Interviewer: The target is a DUF4304 domain-containing protein from Brachyspira: MKLIEVKNNILLVLDKFAKENQFKIVKKDFAIKKNTKEYICAFDFTYNYWQDEIHLFPFATIKINQIHNICKINGYDLNYTAFINLLFLEKYAKNKYDEDTRWKMQYNQKDRFKIFSLNDIDKAIDKTLNLIYKYRLNYIEKYSNIKSIDNLYNKNPFDYNPNCSGLNTHCIIGLISAKLSKNENYDKLEKIYSKIVEDNDFNDIDKVAFDKIKKYLKN

The starting design is a 65-residue minibinder: MTPEEVEKELIKLGVDGKDLVAAVIRFIDKMGGESLFDAVKKNTKEEIIAMLEKVAKEIKEQQKQ

Predicted complex (target, then binder):
Amino acid sequence: MKLIEVKNNILLVLDKFAKENQFKIVKKDFAIKKNTKEYICAFDFTYNYWQDEIHLFPFATIKINQIHNICKINGYDLNYTAFINLLFLEKYAKNKYDEDTRWKMQYNQKDRFKIFSLNDIDKAIDKTLNLIYKYRLNYIEKYSNIKSIDNLYNKNPFDYNPNCSGLNTHCIIGLISAKLSKNENYDKLEKIYSKIVEDNDFNDIDKVAFDKIKKYLKN
Amino acid sequence: MTPEEVEKELIKLGVDGKDLVAAVIRFIDKMGGESLFDAVKKNTKEEIIAMLEKVAKEIKEQQKQ
């Protein structure tokens, strides 16, 4: 099947849910989005297109406008404040895990839909709708605010965080959200994140952006 | 090479956000195994780095379309 056919079929079925729940279809982003003054949240997909296979990854995503604006001013192109593969989130929410189990769970071949036919699209839609109904309140509405983002990243600043892509993003969002939420441990967190940036091999763009953000937040 | 180092390498190569997830899964498809943990365990550091460079290039080209 062609990718555009898959996208169109999925968005067509999601249209009813979107209208009923104050989301709008955004075809160019392969998503349904809710846009407010303070944030943008979405249920969307990314994909792999490999030879004759189409793989779909269903996501929940959140952009907190104030956090993204601070990043942009300081030269950091932040993709999302938080995001997560919904198939992974279902497993993650049900399991205790250690470090080894985490890496077996997070990037697993089963955390995708493989699309060969219309029947595969129907199955992917049914599962995705189930996940959307389950996690609209428990992820999207829970984390679409600065205080919850602060708790998400800063309660355990050394822990692996599946809601962002790596240490660079964790340090940047953690520092900004701690400042904006007036986290009482801001000075301690700033030192923690500065040491993580110093001790790890971040690219120069990310190191410069972190230092600019740190300076910006002091004002 | 560890799973965390694979993430860091892809980020250094300019793959981030949702594209990182797609890239890691494509890497696993090419290297073998059920998960990132399995894929890094079965392969040498040199093989992993070479494949990550290839995957990063492929993902960036795919997203332009």

How does it sit?

Designer: Its second helix lies across the target's strand residues, including N48 and F57, and reaches the target's Y107 and R112. Its first and third helices flank the target's W103, and its fourth meets the target's Y47. All structures and outcomes here are computed, not measured. Each step mutates the parent, the best design so far.

Interviewer: Binder D16 hydrogen-bonds to target S165. Is predicted binding preserved, improved or reduced by D16->E?

Designer: Preserved. The longer acid loses that bond and only grazes target N79, so the bond seems dispensable.

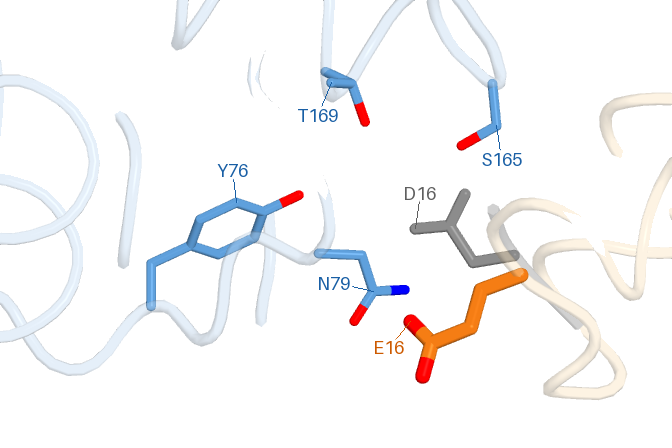
D16->E near target N79 and S165, with the old side chain gray, the new orange and target residues blue. These views use one predicted model apiece and draw its polar contacts as dashes; the text counts only contacts that most of the models share.

Interviewer: Binder I25 touches target F57, Y107, N108 and R112, while binder D29 salt-bridges to R112. Is I25->V with D29->H predicted stronger, weaker or unchanged?

Designer: Unchanged. Valine loses N108, and histidine trades the salt bridge for packing and a hydrogen bond with target W50. Gains may offset losses.

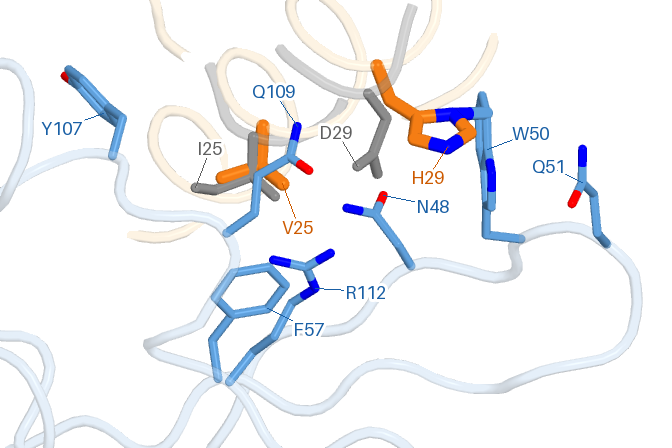
I25->V and D29->H among target W50, F57, Y107 and R112.

Interviewer: Binder K12 salt-bridges to target D201, and binder I28 rests against target Y107 and Q109. Do K12->P and I28->M together make a poorer predicted binder?

Designer: Yes, a poorer one. Proline makes no lasting contact, and methionine keeps only Y107. Proline may disrupt the first helix, but neither mutation is isolated.

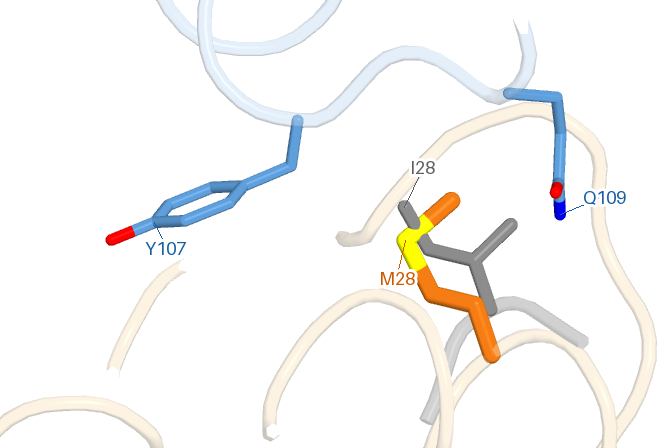
I28->M beside target Y107 and Q109.

Interviewer: Return to binder D29, paired with target R112. Is D29->E expected to enhance affinity, reduce it or be neutral?

Designer: Neutral. Glutamate keeps the salt bridge, which apparently accommodates the extra length.

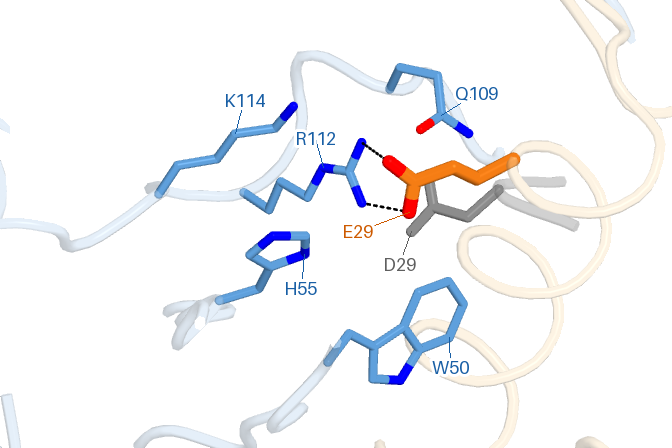
D29->E near target W50 and R112.

Interviewer: Binder L36 contacts target W103 and Y107, with a backbone hydrogen bond to the latter. Would L36->Y be predicted to bind less well?

Designer: Yes, less well. Tyrosine keeps W103 but loses both interactions with Y107. Its ring probably fits poorly where leucine nestles.

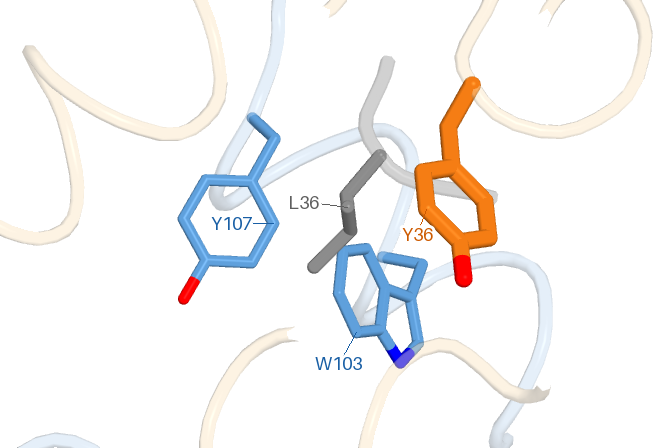
L36->Y beside target W103 and Y107.

Interviewer: Binder D19 just brushes target T46. What does D19->E do to predicted binding?

Designer: It improves it, and this becomes the parent. Glutamate also just brushes T46, so contacts don't explain the gain. It may help by suiting a helix better than aspartate.

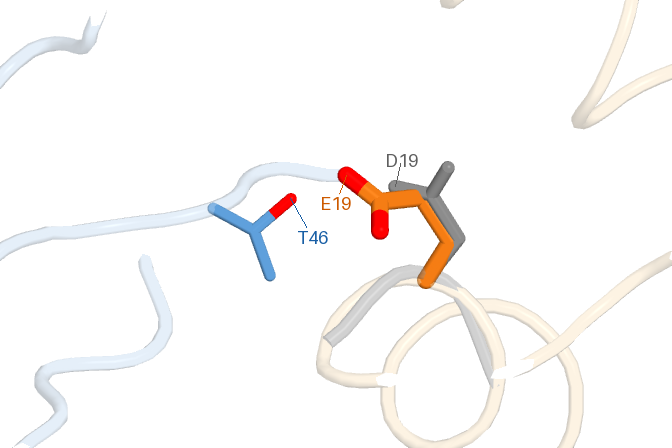
D19->E beside target T46.

Interviewer: Binder S35 touches target K104, next to binder L36 with its hold on target W103 and Y107. Where do predictions put S35->Y with L36->V: stronger, weaker or no change?

Designer: Weaker. Tyrosine adds target M105 and N108, but valine only skims target Q106 and Y107. Both replacements of L36 loosen the hold on Y107, a plausible cause, although S35->Y may contribute.

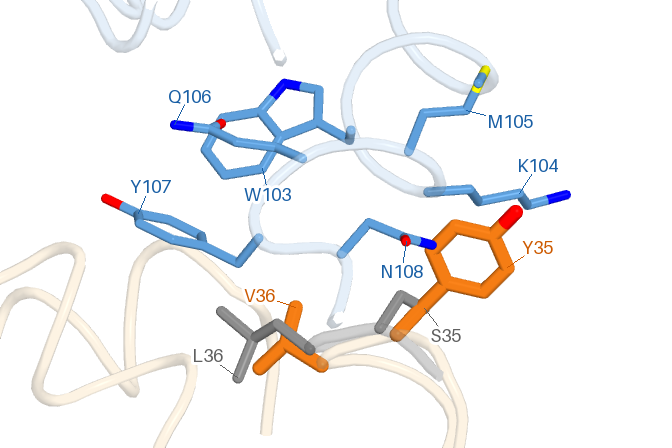
S35->Y and L36->V near target W103, K104 and Y107.

Interviewer: Binder E34 touches target N108, bonds backbone to backbone with target Q109 and salt-bridges to target K110. Is the E34->D variant a poorer predicted binder?

Designer: Yes. Only the backbone bond survives, and binder S35 and F37 lose target K104. Aspartate seems too short for the contacts this parent makes.

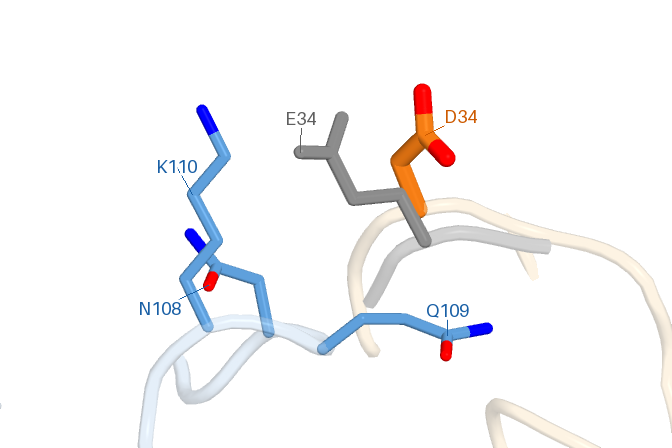
E34->D near target N108, Q109 and K110.

Interviewer: Binder E4 lightly touches target W103 and Y160, and binder I28 meets target Y107 and Q109. How would you categorise the predicted effect of E4->Q with I28->V?

Designer: Affinity-neutral. Glutamine settles against W103 and Y160 and hydrogen-bonds to target E99, while the smaller valine loses Y107. The effects may cancel.

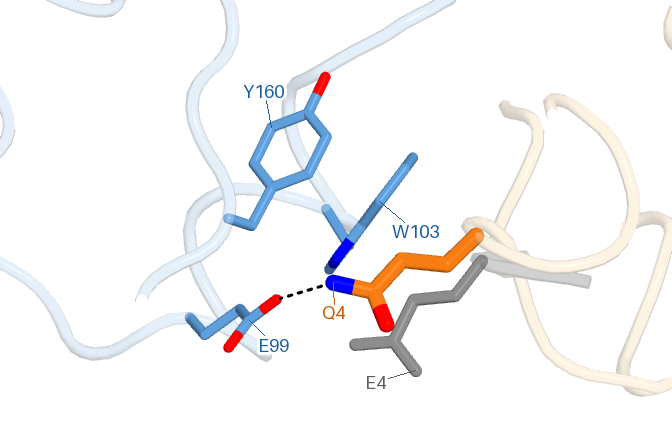
E4->Q near target E99, W103 and Y160.

Interviewer: Binder Q63 grazes target Y47. Would Q63->R be expected to bind less well?

Designer: No, about as well. Arginine finds no stable partner, and there was probably little to lose.

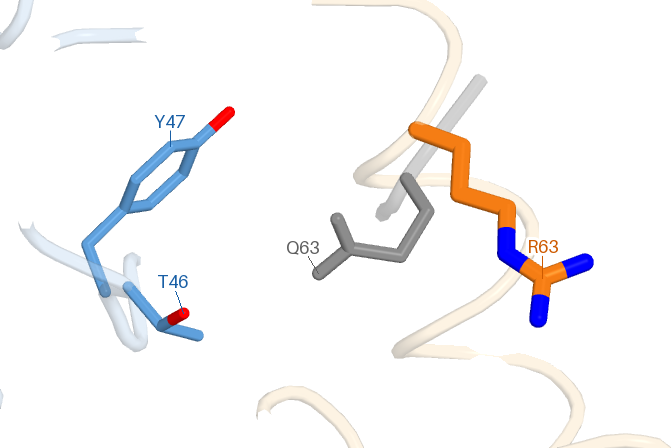
Q63->R near target T46 and Y47.

Interviewer: Binder I25 still sits among target F57, Y107, N108 and R112. Is modelled binding preserved, improved or reduced by I25->F?

Designer: Improved, so it joins E19 in the parent. Phenylalanine keeps those neighbours and adds target D111, while binder V21 regains F57. The larger ring likely fills this partly aromatic site better, though valine was tolerated alongside D29->H.

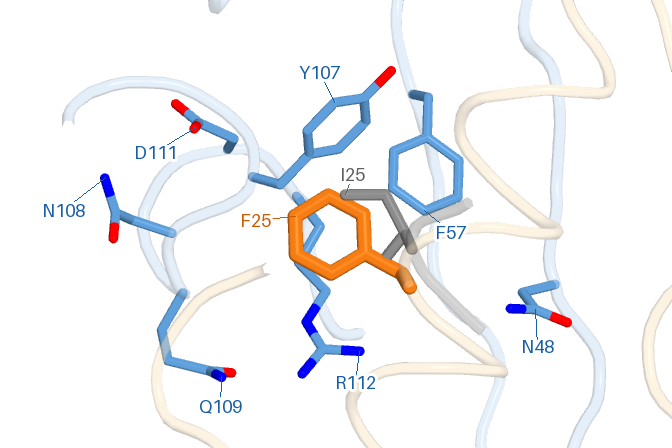
I25->F among target F57, Y107, N108, D111 and R112.

Interviewer: Binder D29 retains its salt bridge to target R112. Is D29->T a stronger predicted binder, a weaker one or no different?

Designer: Weaker. Threonine touches target W50 and hydrogen-bonds to R112, but has no charge to pair with it. That may matter, yet histidine lost the bridge without penalty in a different background, so charge may not be the whole explanation.

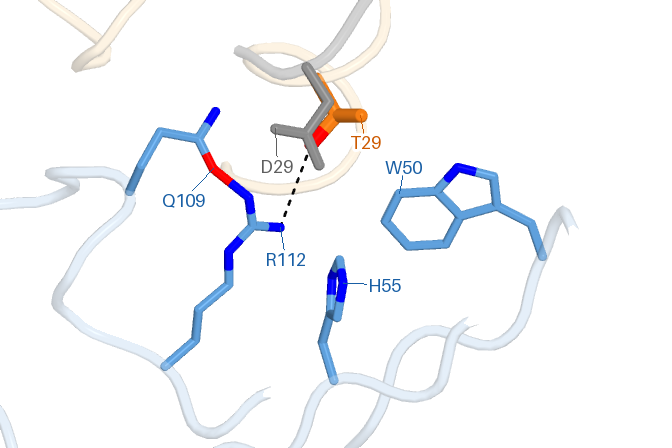
D29->T near target W50 and R112.

Interviewer: Binder E7 lies against target W103 and Y107, hydrogen-bonding to Y107 and target Y160. Does E7->Y give a poorer binder in the predictions?

Designer: It does. Tyrosine touches W103 and target M105 but loses the hydrogen bonds, and binder P3 and L36 lose W103. The ring probably displaces its neighbours while giving up the carboxylate that suits tyrosine hydroxyls.

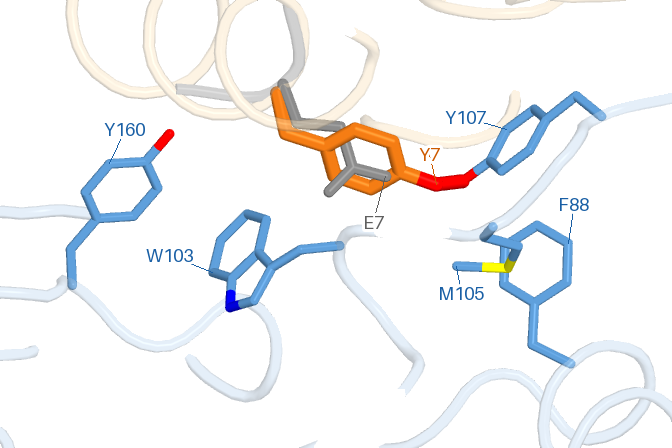
E7->Y near target W103, M105, Y107 and Y160, with the old binder laid onto the new pose.

Interviewer: Binder Q63 skims target Y47, and binder Q65 has no persistent contact. Is Q63->R with Q65->L predicted to enhance affinity, reduce it or be neutral?

Designer: To enhance it, and both are carried forward. Neither new residue holds the target, so any effect is probably indirect: binder K18 and E19 gain hydrogen bonds to target T61 and T46, respectively. Q63->R alone was neutral, but on an earlier parent, so leucine cannot take sole credit.

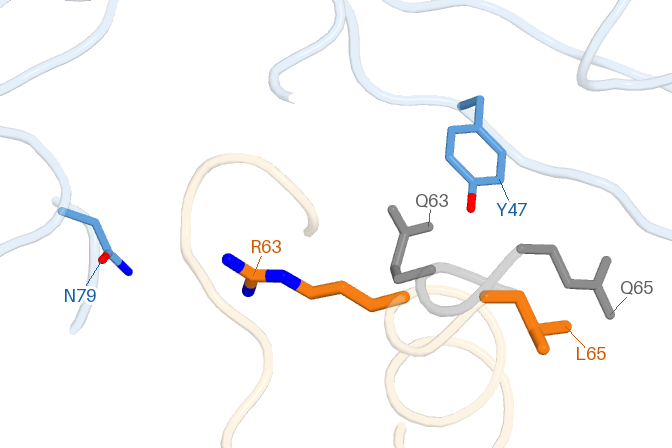
Q63->R and Q65->L with target Y47 and N79.

Interviewer: Binder E34 now only brushes target Y107, N108 and Q109. Would E34->D be predicted to bind less well than this parent?

Designer: No, about as well, and the parent stays. Aspartate makes no lasting contact. Unlike before, glutamate has no salt bridge to lose, which likely explains the different outcome.

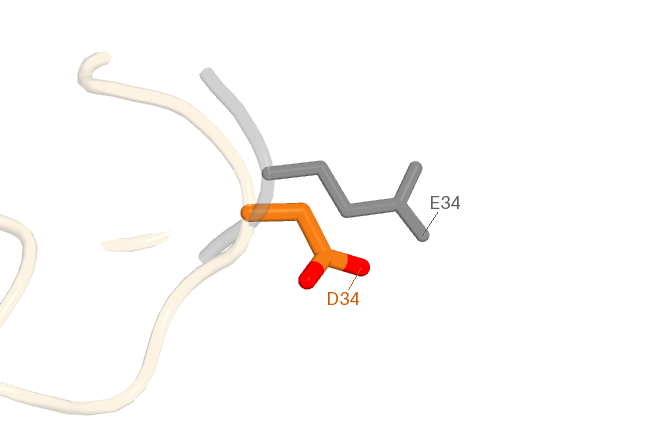
E34->D, with no target residue close enough to be drawn.

Interviewer: Which design is best overall?

Designer: The one carrying D19->E, I25->F, Q63->R and Q65->L, predicted to bind far better than the start, with a confidently modelled interface: MTPEEVEKELIKLGVDGKELVAAVFRFIDKMGGESLFDAVKKNTKEEIIAMLEKVAKEIKEQRKL

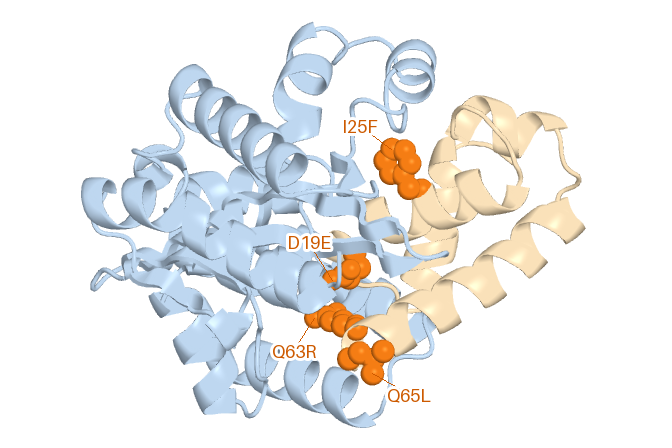
The final complex, with the target pale blue, the binder pale orange and side chains that differ from the start as orange spheres.

Interviewer: What does this target want from a binder?

Designer: The predictions favor hydrophobic side chains against its aromatic residues: binder V21 and F25 against target F57 and Y107, and binder L36 against target W103 and Y107. Around these, they favor glutamate at binder position 7 for target Y107, glutamate at 19 near target T46, and an acid at 29 for target R112. Binder K18, R26 and Q62 add polar contacts with target D44, N48 and Y49, respectively, though none was varied. The best design ends with R63 and L65, whose role is unclear.

The predictions argue against tyrosine at binder positions 7 or 36, threonine at 29, and shortening E34 while it reaches target K110. Proline at 12 and valine at 36 are also suspect, though each appears only with another mutation.